# Replacements in a minibinder against a rhodanese-like protein

The target is a rhodanese-like domain-containing protein from Sapientia aquatica.

Target sequence: MPANAILIDVRSSLEFNTGRLQGAISIPLDQISMTIANLVPDKASPIIVYCQSGMRSASAKNTLLRLGYSNVINGGGLFVLSQRLAIAINNN

Starting binder: DDFYDYENLFSSEEQFPKNMKLLTKTFTLQFKQLISVLKQSPKSPSTIKQIKQLIKDLIEIIIDMNRILKMYKKYKKKKGKKGGKKKKKKKKQ

Structure prediction before any mutation:
Amino acid sequence: MPANAILIDVRSSLEFNTGRLQGAISIPLDQISMTIANLVPDKASPIIVYCQSGMRSASAKNTLLRLGYSNVINGGGLFVLSQRLAIAINNN
Amino acid sequence: DDFYDYENLFSSEEQFPKNMKLLTKTFTLQFKQLISVLKQSPKSPSTIKQIKQLIKDLIEIIIDMNRILKMYKKYKKKKGKKGGKKKKKKKKQ
Repeated sequence: MPANAILIDVRSSLEFNTGRLQGAISIPLDQISMTIANLVPDKASPIIVYCQSGMRSASAKNTLLRLGYSNVINGGGLFVLSQRLAIAINNN
Repeated sequence: DDFYDYENLFSSEEQFPKNMKLLTKTFTLQFKQLISVLKQSPKSPSTIKQIKQLIKDLIEIIIDMNRILKMYKKYKKKKGKKGGKKKKKKKKQ
């Protein structure tokens, strides 16, 4: 598990609140451009973006790359990434 | 994936109900939001865009439900291939 990667959930806030990967930060796709520099000011930081099924996270990766973030991984969907990284899904 | 089959923190049999419960709750909340937006009048271009996004989000949830069901069926099929194996009873005290 890449222990130092920042997990970014790019689903809606409603989806995040019903359940998310343990340790993930909520930044919905449409808010990435306005929010990412405040939360992840170091553009070399390792970032993993994920969504529900992988569709939004591809768009999120492209947006972050355009903004100069050089170390971004498209983690795909919530359940697949949970299993790949052995990270629990929490709803609290 | 190898982590899912051997190193998964949750078994496929135990994880399936939890994942479906989560997806059902998420779908319900997103569907209620869609209904709320559909009741708005008039329908501005931004409202129509919001409706389209809510529908896409609901479709993603359905895709995930199908994915999880496929994973569960695969797990059950592997379990069934051991069909000649005797049941082991574990006593719980």

All structures and effects on binding described here are computed predictions, not laboratory measurements.

## Round 1: Ile63Val and Asp64Asn

In the binder's second helix, Ile63 grazes target Ser53, while Asp64 hydrogen-bonds to target Gln52 and packs against it and Phe79. The Ile63Val, Asp64Asn form is predicted to grip the target less tightly than the starting design. The model cannot place it reliably, and we cannot separate the effect of the lost charge from that of the shorter side chain.

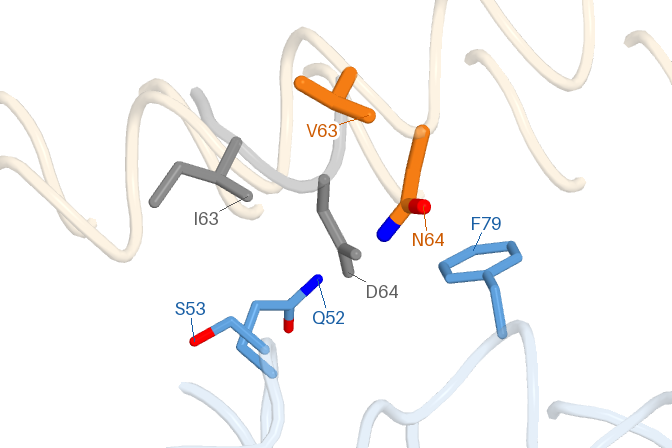
Ile63Val and Asp64Asn beside target Gln52, Ser53 and Phe79, with old side chains gray, new ones orange and target residues blue. Throughout, dashed lines are the polar contacts of just the one model drawn; the discussion ignores those that don't recur across predictions.

## Round 2: Lys25Glu

Lys25, in the binder's first helix, rests against target Thr18. The predicted outcome of Lys25Glu is a loss of binding, with no dependable pose. Glutamate may cover the threonine less well, or its charge may be unwelcome on the helix that also carries target Glu15.

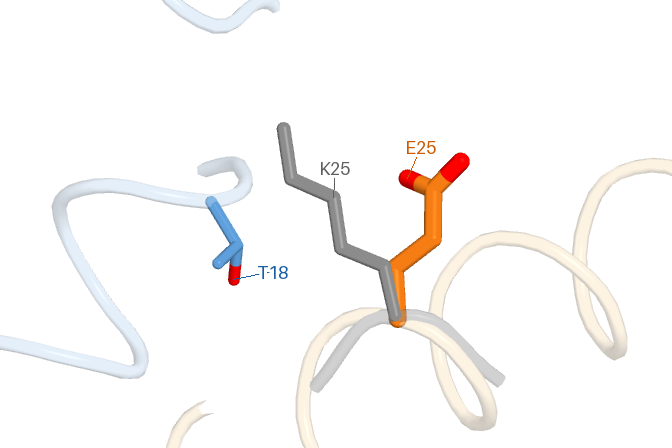
Lys25Glu beside target Thr18.

## Round 3: Thr26Ala and Glu60Ala

Binder Thr26, in the first helix, touches target Glu15 and hydrogen-bonds to Thr18. Binder Glu60, in the second, lies against target Met55 and Arg56 and forms a salt bridge with the arginine. Given both alanines, the variant is expected to fall short of the current lead, still the starting design. Its placement is uncertain. Alanine can supply neither polar interaction, and either loss could be responsible.

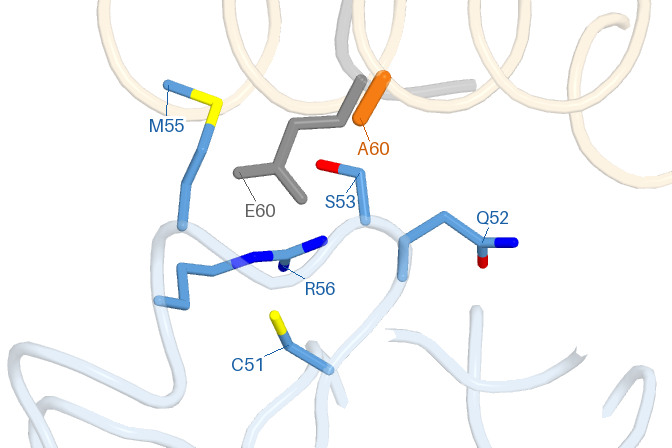
Glu60Ala, laid onto the earlier design's pose, with target Cys51, Gln52, Ser53, Met55 and Arg56.

## Round 4: Lys56Glu

The binder's Lys56 sits in the second helix without a lasting target contact. With Lys56Glu, the binder is predicted to grip the target worse, and no reliable pose emerges. Direct contacts do not explain this, though another acid near the binder's Asp57 and Glu60 might unsettle the helix.

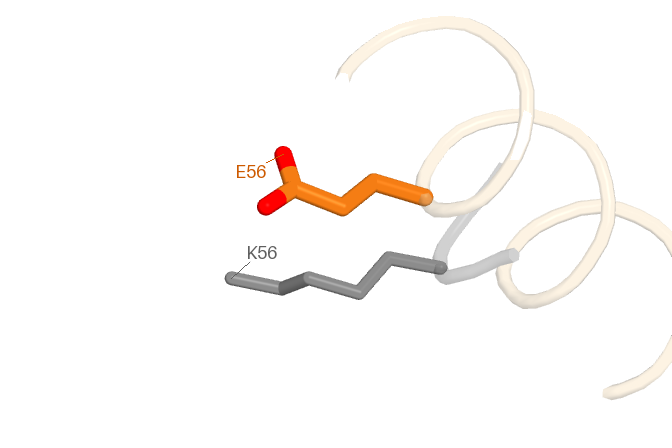
Lys56Glu, with no target residue close enough to draw.

## Round 5: Ser11Ile and Ile61Thr

Ser11, in the binder's N-terminal loop, has no regular partner on the target. Ile61, in the second helix, just brushes target Glu15 and Gln52. Where Ser11Ile and Ile61Thr are made, predicted affinity climbs sharply, and this variant becomes the current lead.

Ile11 packs against target Gln83, while Thr61 makes no persistent contact. Binder Phe3 now lies against target Ile73, Gly75 and Leu81, although Thr26 loses its packing on target Glu15 and Glu60 its packing on Met55. The loop seems to have found a hydrophobic foothold, but neither replacement can be credited alone.

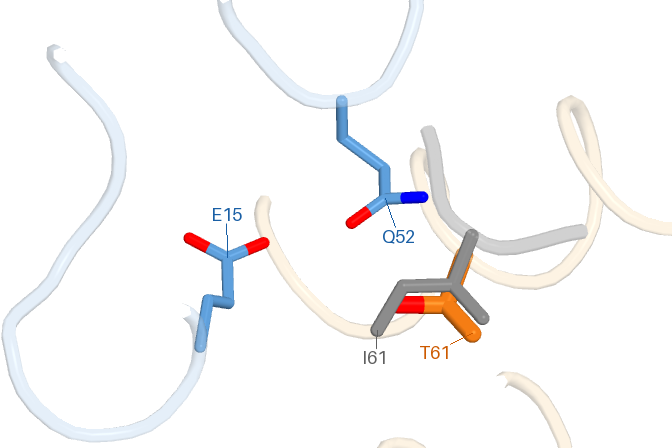
Ile61Thr beside target Glu15 and Gln52.

## Round 6: Asp2Glu and Asp57His

Asp2, in the binder's loop, forms a salt bridge with target Lys61 and packs on Asn74, hydrogen-bonding to its backbone. Asp57, in the second helix, pairs with target Arg56 but sits near the like-charged Glu15. The Asp2Glu, Asp57His form is predicted to grip far less tightly than the current lead, and it has no trustworthy pose. The longer glutamate could disturb the fit at Asn74, and histidine gives up the negative charge facing Arg56; either might account for the drop.

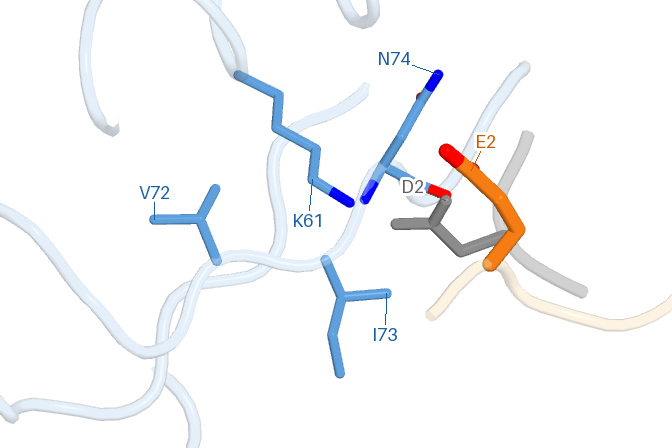
Asp2Glu with target Lys61, Val72, Ile73 and Asn74.

## Round 7: Asp2Leu and Phe10Asn

Both positions lie in the binder's loop, where Asp2 holds target Lys61 and Asn74 and Phe10 skims Gln83. The computed outcome of Asp2Leu with Phe10Asn is a large loss of binding.

Leu2 touches target Met1 instead, and Asn10 still only skims Gln83. Binder Phe3, Leu22 and Asp64 lose their packing on target Arg84, Gly19 and Phe79, respectively, while Leu23 gains packing on Gln52 and Glu60 on Arg56. Losing the polar anchor at position 2 is a plausible cause, though this pair cannot establish it.

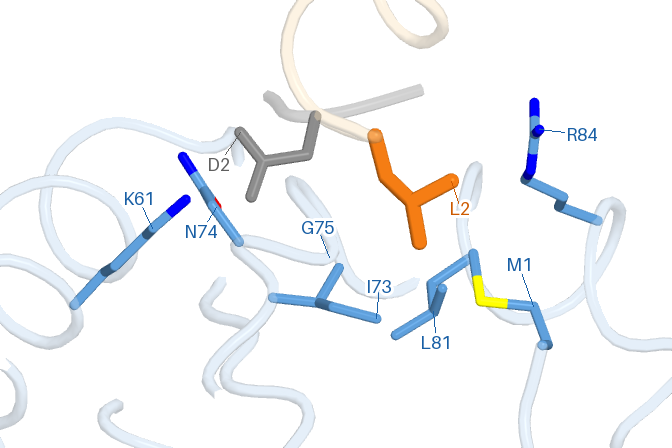
Asp2Leu with target Met1, Lys61, Ile73, Asn74, Gly75, Leu81 and Arg84.

## Round 8: Phe3Tyr

The ring of binder Phe3 nestles among target Ile73, Gly75, Leu81 and Arg84. Given Phe3Tyr, the variant is expected to fall far short of the current lead.

Tyr3 keeps only a glancing contact with Arg84, and binder Asp5 loses its salt bridge to that arginine. Binder Asp64 trades packing on target Phe79 for Ser53. I suspect this largely nonpolar site has no room or partner for the added hydroxyl, so the ring is displaced and the loop shifts with it.

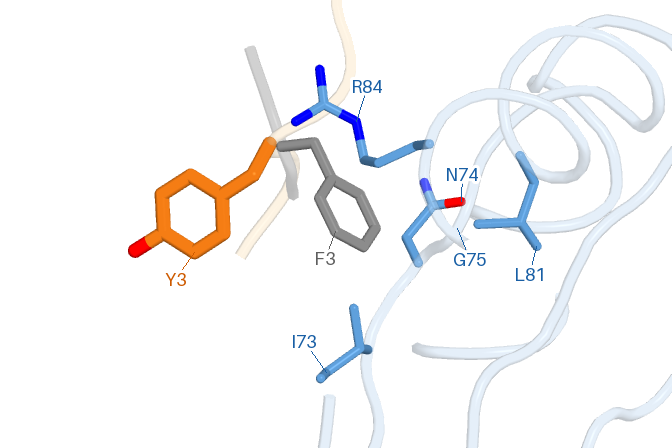
Phe3Tyr with target Ile73, Asn74, Gly75, Leu81 and Arg84.

## Round 9: Leu29Phe

Leu29, in the binder's first helix, meets target Leu14. With Leu29Phe, the modelled grip is much worse, and the binder finds no convincing position. Both side chains are hydrophobic, so shape is the likelier problem: a larger, rigid ring may not fit between these helices.

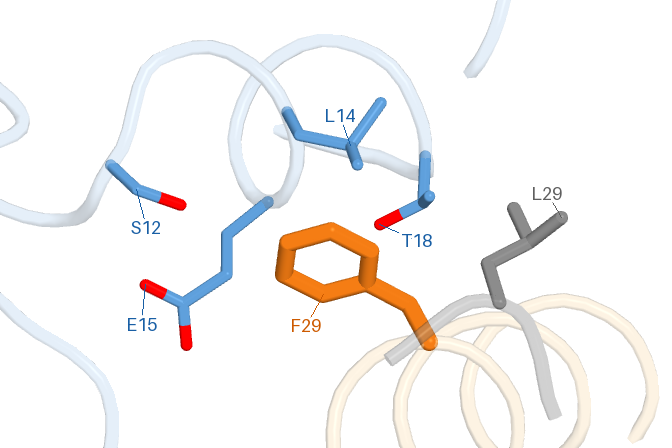
Leu29Phe with target Ser12, Leu14, Glu15 and Thr18.

## Round 10: Ile68Lys

Ile68, in the binder's second helix, packs against target Phe79. Where Ile68Lys is made, predicted affinity falls steeply and the pose becomes uncertain. Binder Asn19, Leu22 and Leu23 also surround that ring, so lysine probably brings a charge into a sheltered spot that suits a branched hydrocarbon.

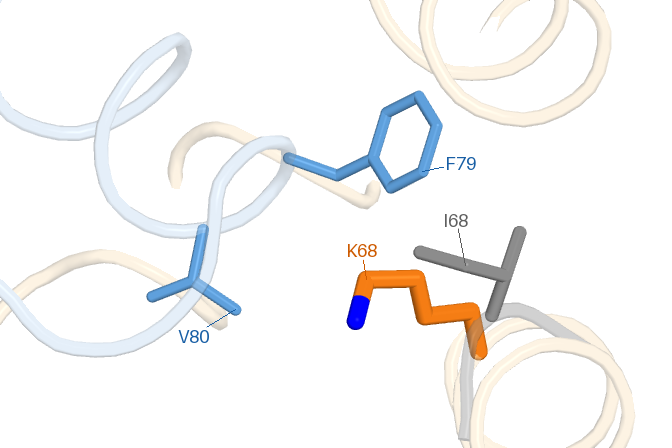
Ile68Lys, laid onto the earlier design's pose, with target Phe79 and Val80.

## Round 11: Asp2Leu

Here binder Asp2, the partner of target Lys61 and Asn74, is replaced on its own. The Asp2Leu form is predicted to grip far less tightly, with no reliable pose. This replacement therefore does harm even without Phe10Asn. Leucine resembles aspartate in shape but offers no charge or side-chain hydrogen bond, which suggests the site depends on that polar chemistry.

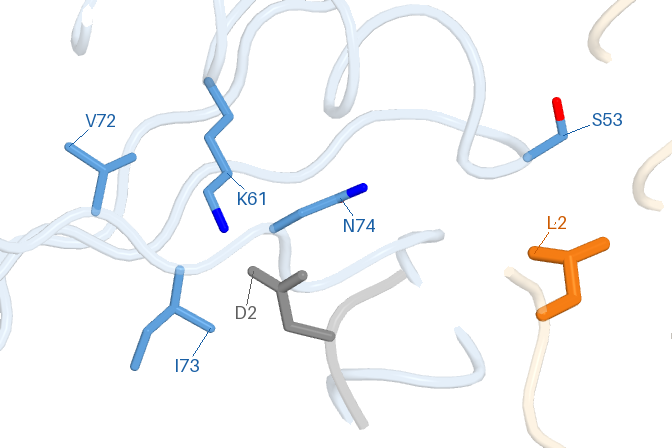
Asp2Leu, laid onto the earlier design's pose, with target Ser53, Lys61, Val72, Ile73 and Asn74.

## Round 12: Glu60Asn

In the current lead, binder Glu60 hydrogen-bonds to target Ser53 and forms a salt bridge with Arg56. The predicted outcome of Glu60Asn is a major loss of binding.

Asn60 keeps no steady hold on the target. Binder Asp5 also loses its salt bridge with target Arg84, and new packing of Asp2 on Ile73 and Leu22 on Ile89 apparently does not compensate. Asparagine is both shorter and neutral, but the missing charge opposite Arg56 seems the likelier cause.

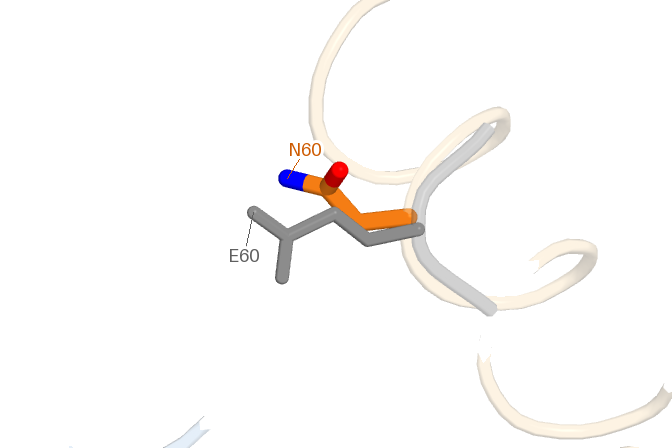
Glu60Asn, with the old binder laid onto the new pose and no target residue close enough to draw.

## Round 13: Tyr4Ser

Tyr4 follows Phe3 in the binder's loop and has no consistent target contact. Given Tyr4Ser, the variant is expected to surpass the current lead, and it takes over with the round 5 replacements retained.

Ser4 only grazes target Arg84, but binder Phe3 gains contact with Leu85 and Glu60 packs on Met55 again. The benefit looks indirect: removing a bulky ring may let the loop settle more closely.

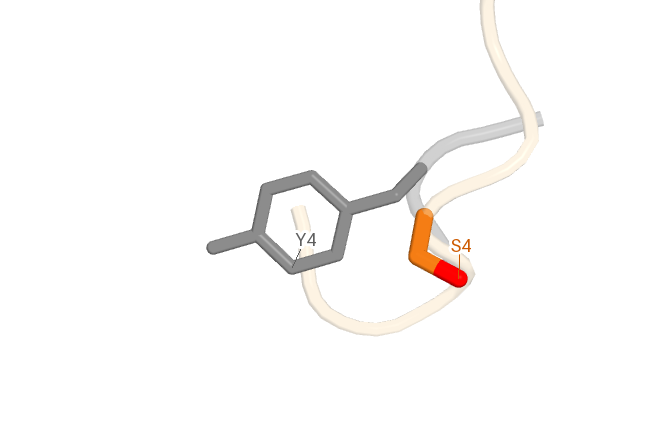
Tyr4Ser, with no target residue close enough to draw.

## Round 14: Gln15Lys

Gln15, in the binder's first helix, hydrogen-bonds to target Gln83. With Gln15Lys, the predicted grip is far worse, and the model cannot settle on a pose. An amide can both donate and accept hydrogen bonds, whereas lysine only donates. Its positive charge may also be poorly tolerated next to target Arg84.

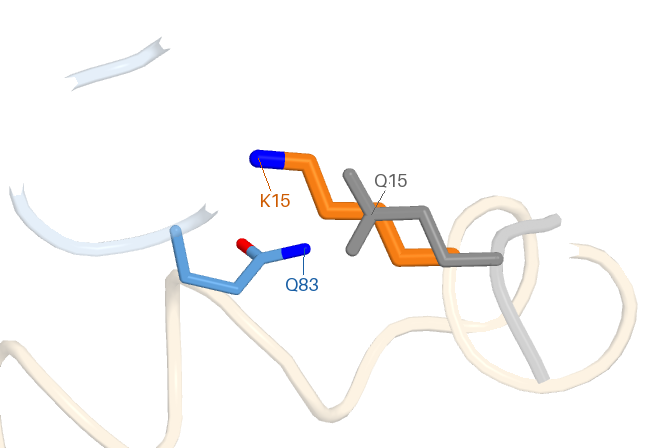
Gln15Lys, laid onto the earlier design's pose, with target Gln83.

## Round 15: Glu60Asp

Binder Glu60 now lies against target Met55 and keeps its salt bridge with Arg56. Where Glu60Asp is made, computed affinity climbs, and the replacement is carried into the current lead.

Asp60 preserves the salt bridge and exchanges the Met55 contact for a hydrogen bond to target Ser53. Binder Asp64 gains packing on Ser53, Asp5 packs on Arg84, and the Phe10 backbone hydrogen-bonds to Gln83, while Phe3 leaves Leu85. The shorter acid may allow a closer approach. Since asparagine is about the same size and fares badly, charge appears to be what this position most needs.

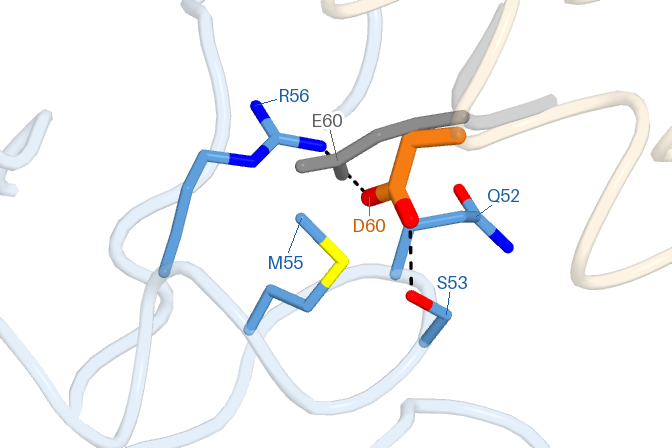
Glu60Asp with target Gln52, Ser53, Met55 and Arg56.

## Round 16: Asp64Gly

Binder Asp64 hydrogen-bonds to target Gln52 and packs against Gln52, Ser53 and Phe79. The Asp64Gly form is predicted to grip less tightly than the current lead.

Gly64 hardly reaches Gln52. Binder Ile63 picks up target Ser53 and Met71 picks up Gln83, but Phe10 loses its backbone hydrogen bond and Leu22 comes away from Thr18 and Gly19. Glycine removes a well-connected side chain and tends to loosen helices, and both effects could contribute.

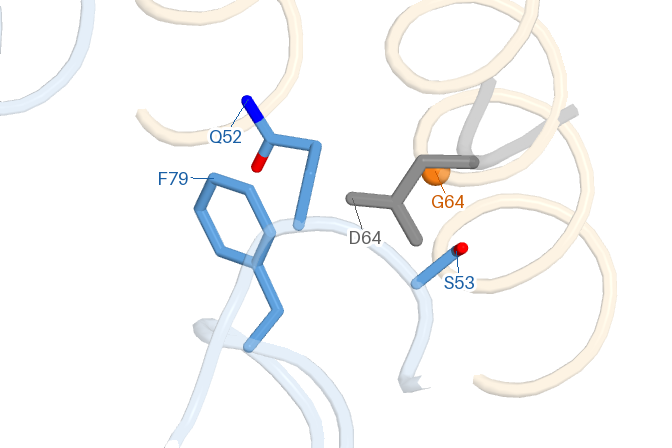
Asp64Gly with target Gln52, Ser53 and Phe79.

## Round 17: Asp57Ala

Binder Asp57 is attracted to target Arg56 but lies close to the acidic Glu15. The predicted outcome of Asp57Ala is a large loss of binding, without a dependable pose. Alanine removes both attraction and repulsion, so the salt bridge seems to be worth more than the nearby like charge costs. The variant carrying histidine here fits that reading.

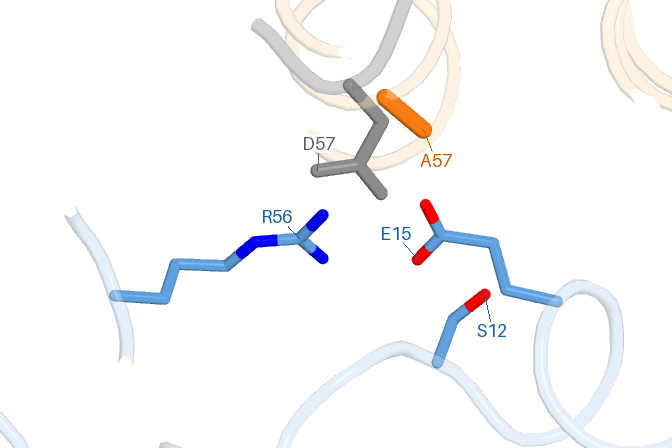
Asp57Ala with target Ser12, Glu15 and Arg56.

## The final design and what the target wants

The best design comes from round 15 and carries Tyr4Ser, Ser11Ile, Glu60Asp and Ile61Thr. It is predicted to bind far better than the starting design, with a confidently modelled interface.

Final binder: DDFSDYENLFISEEQFPKNMKLLTKTFTLQFKQLISVLKQSPKSPSTIKQIKQLIKDLIDTIIDMNRILKMYKKYKKKKGKKGGKKKKKKKKQ

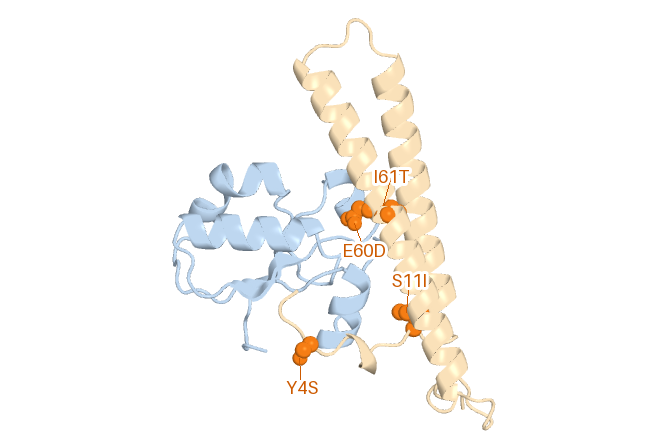
The final complex, with the target pale blue, the binder pale orange and side chains that differ from the start shown as orange spheres.

The predictions favor acidic binder residues opposite the target's basic ones. Asp57 and Asp60 pair with target Arg56, with aspartate preferred to glutamate at 60, and Asp64 continues this polar strip against Gln52 and Ser53. In the binder's loop, Asp2 holds target Lys61 and Asn74, while Asp1 and Asp5 pair with Arg84.

They also favor closely fitted nonpolar side chains: binder Phe3 against target Ile73, Gly75 and Leu81, Leu29 against Leu14, and Leu22, Leu23 and Ile68 around Phe79. Binder Lys25, facing target Thr18, and Gln15, earlier paired with Gln83, are best kept. Serine is preferred to tyrosine at binder position 4, and Ile11 and Thr61 are supported only as a pair. None of these last three is a main contact in the final model, so their value may be indirect.

The predictions argue against removing the binder's charge at 2, 57 or 60, stripping the side chain at 64, enlarging Phe3 or Leu29, putting lysine at 15 or 68, and reversing the charge at 25 or 56.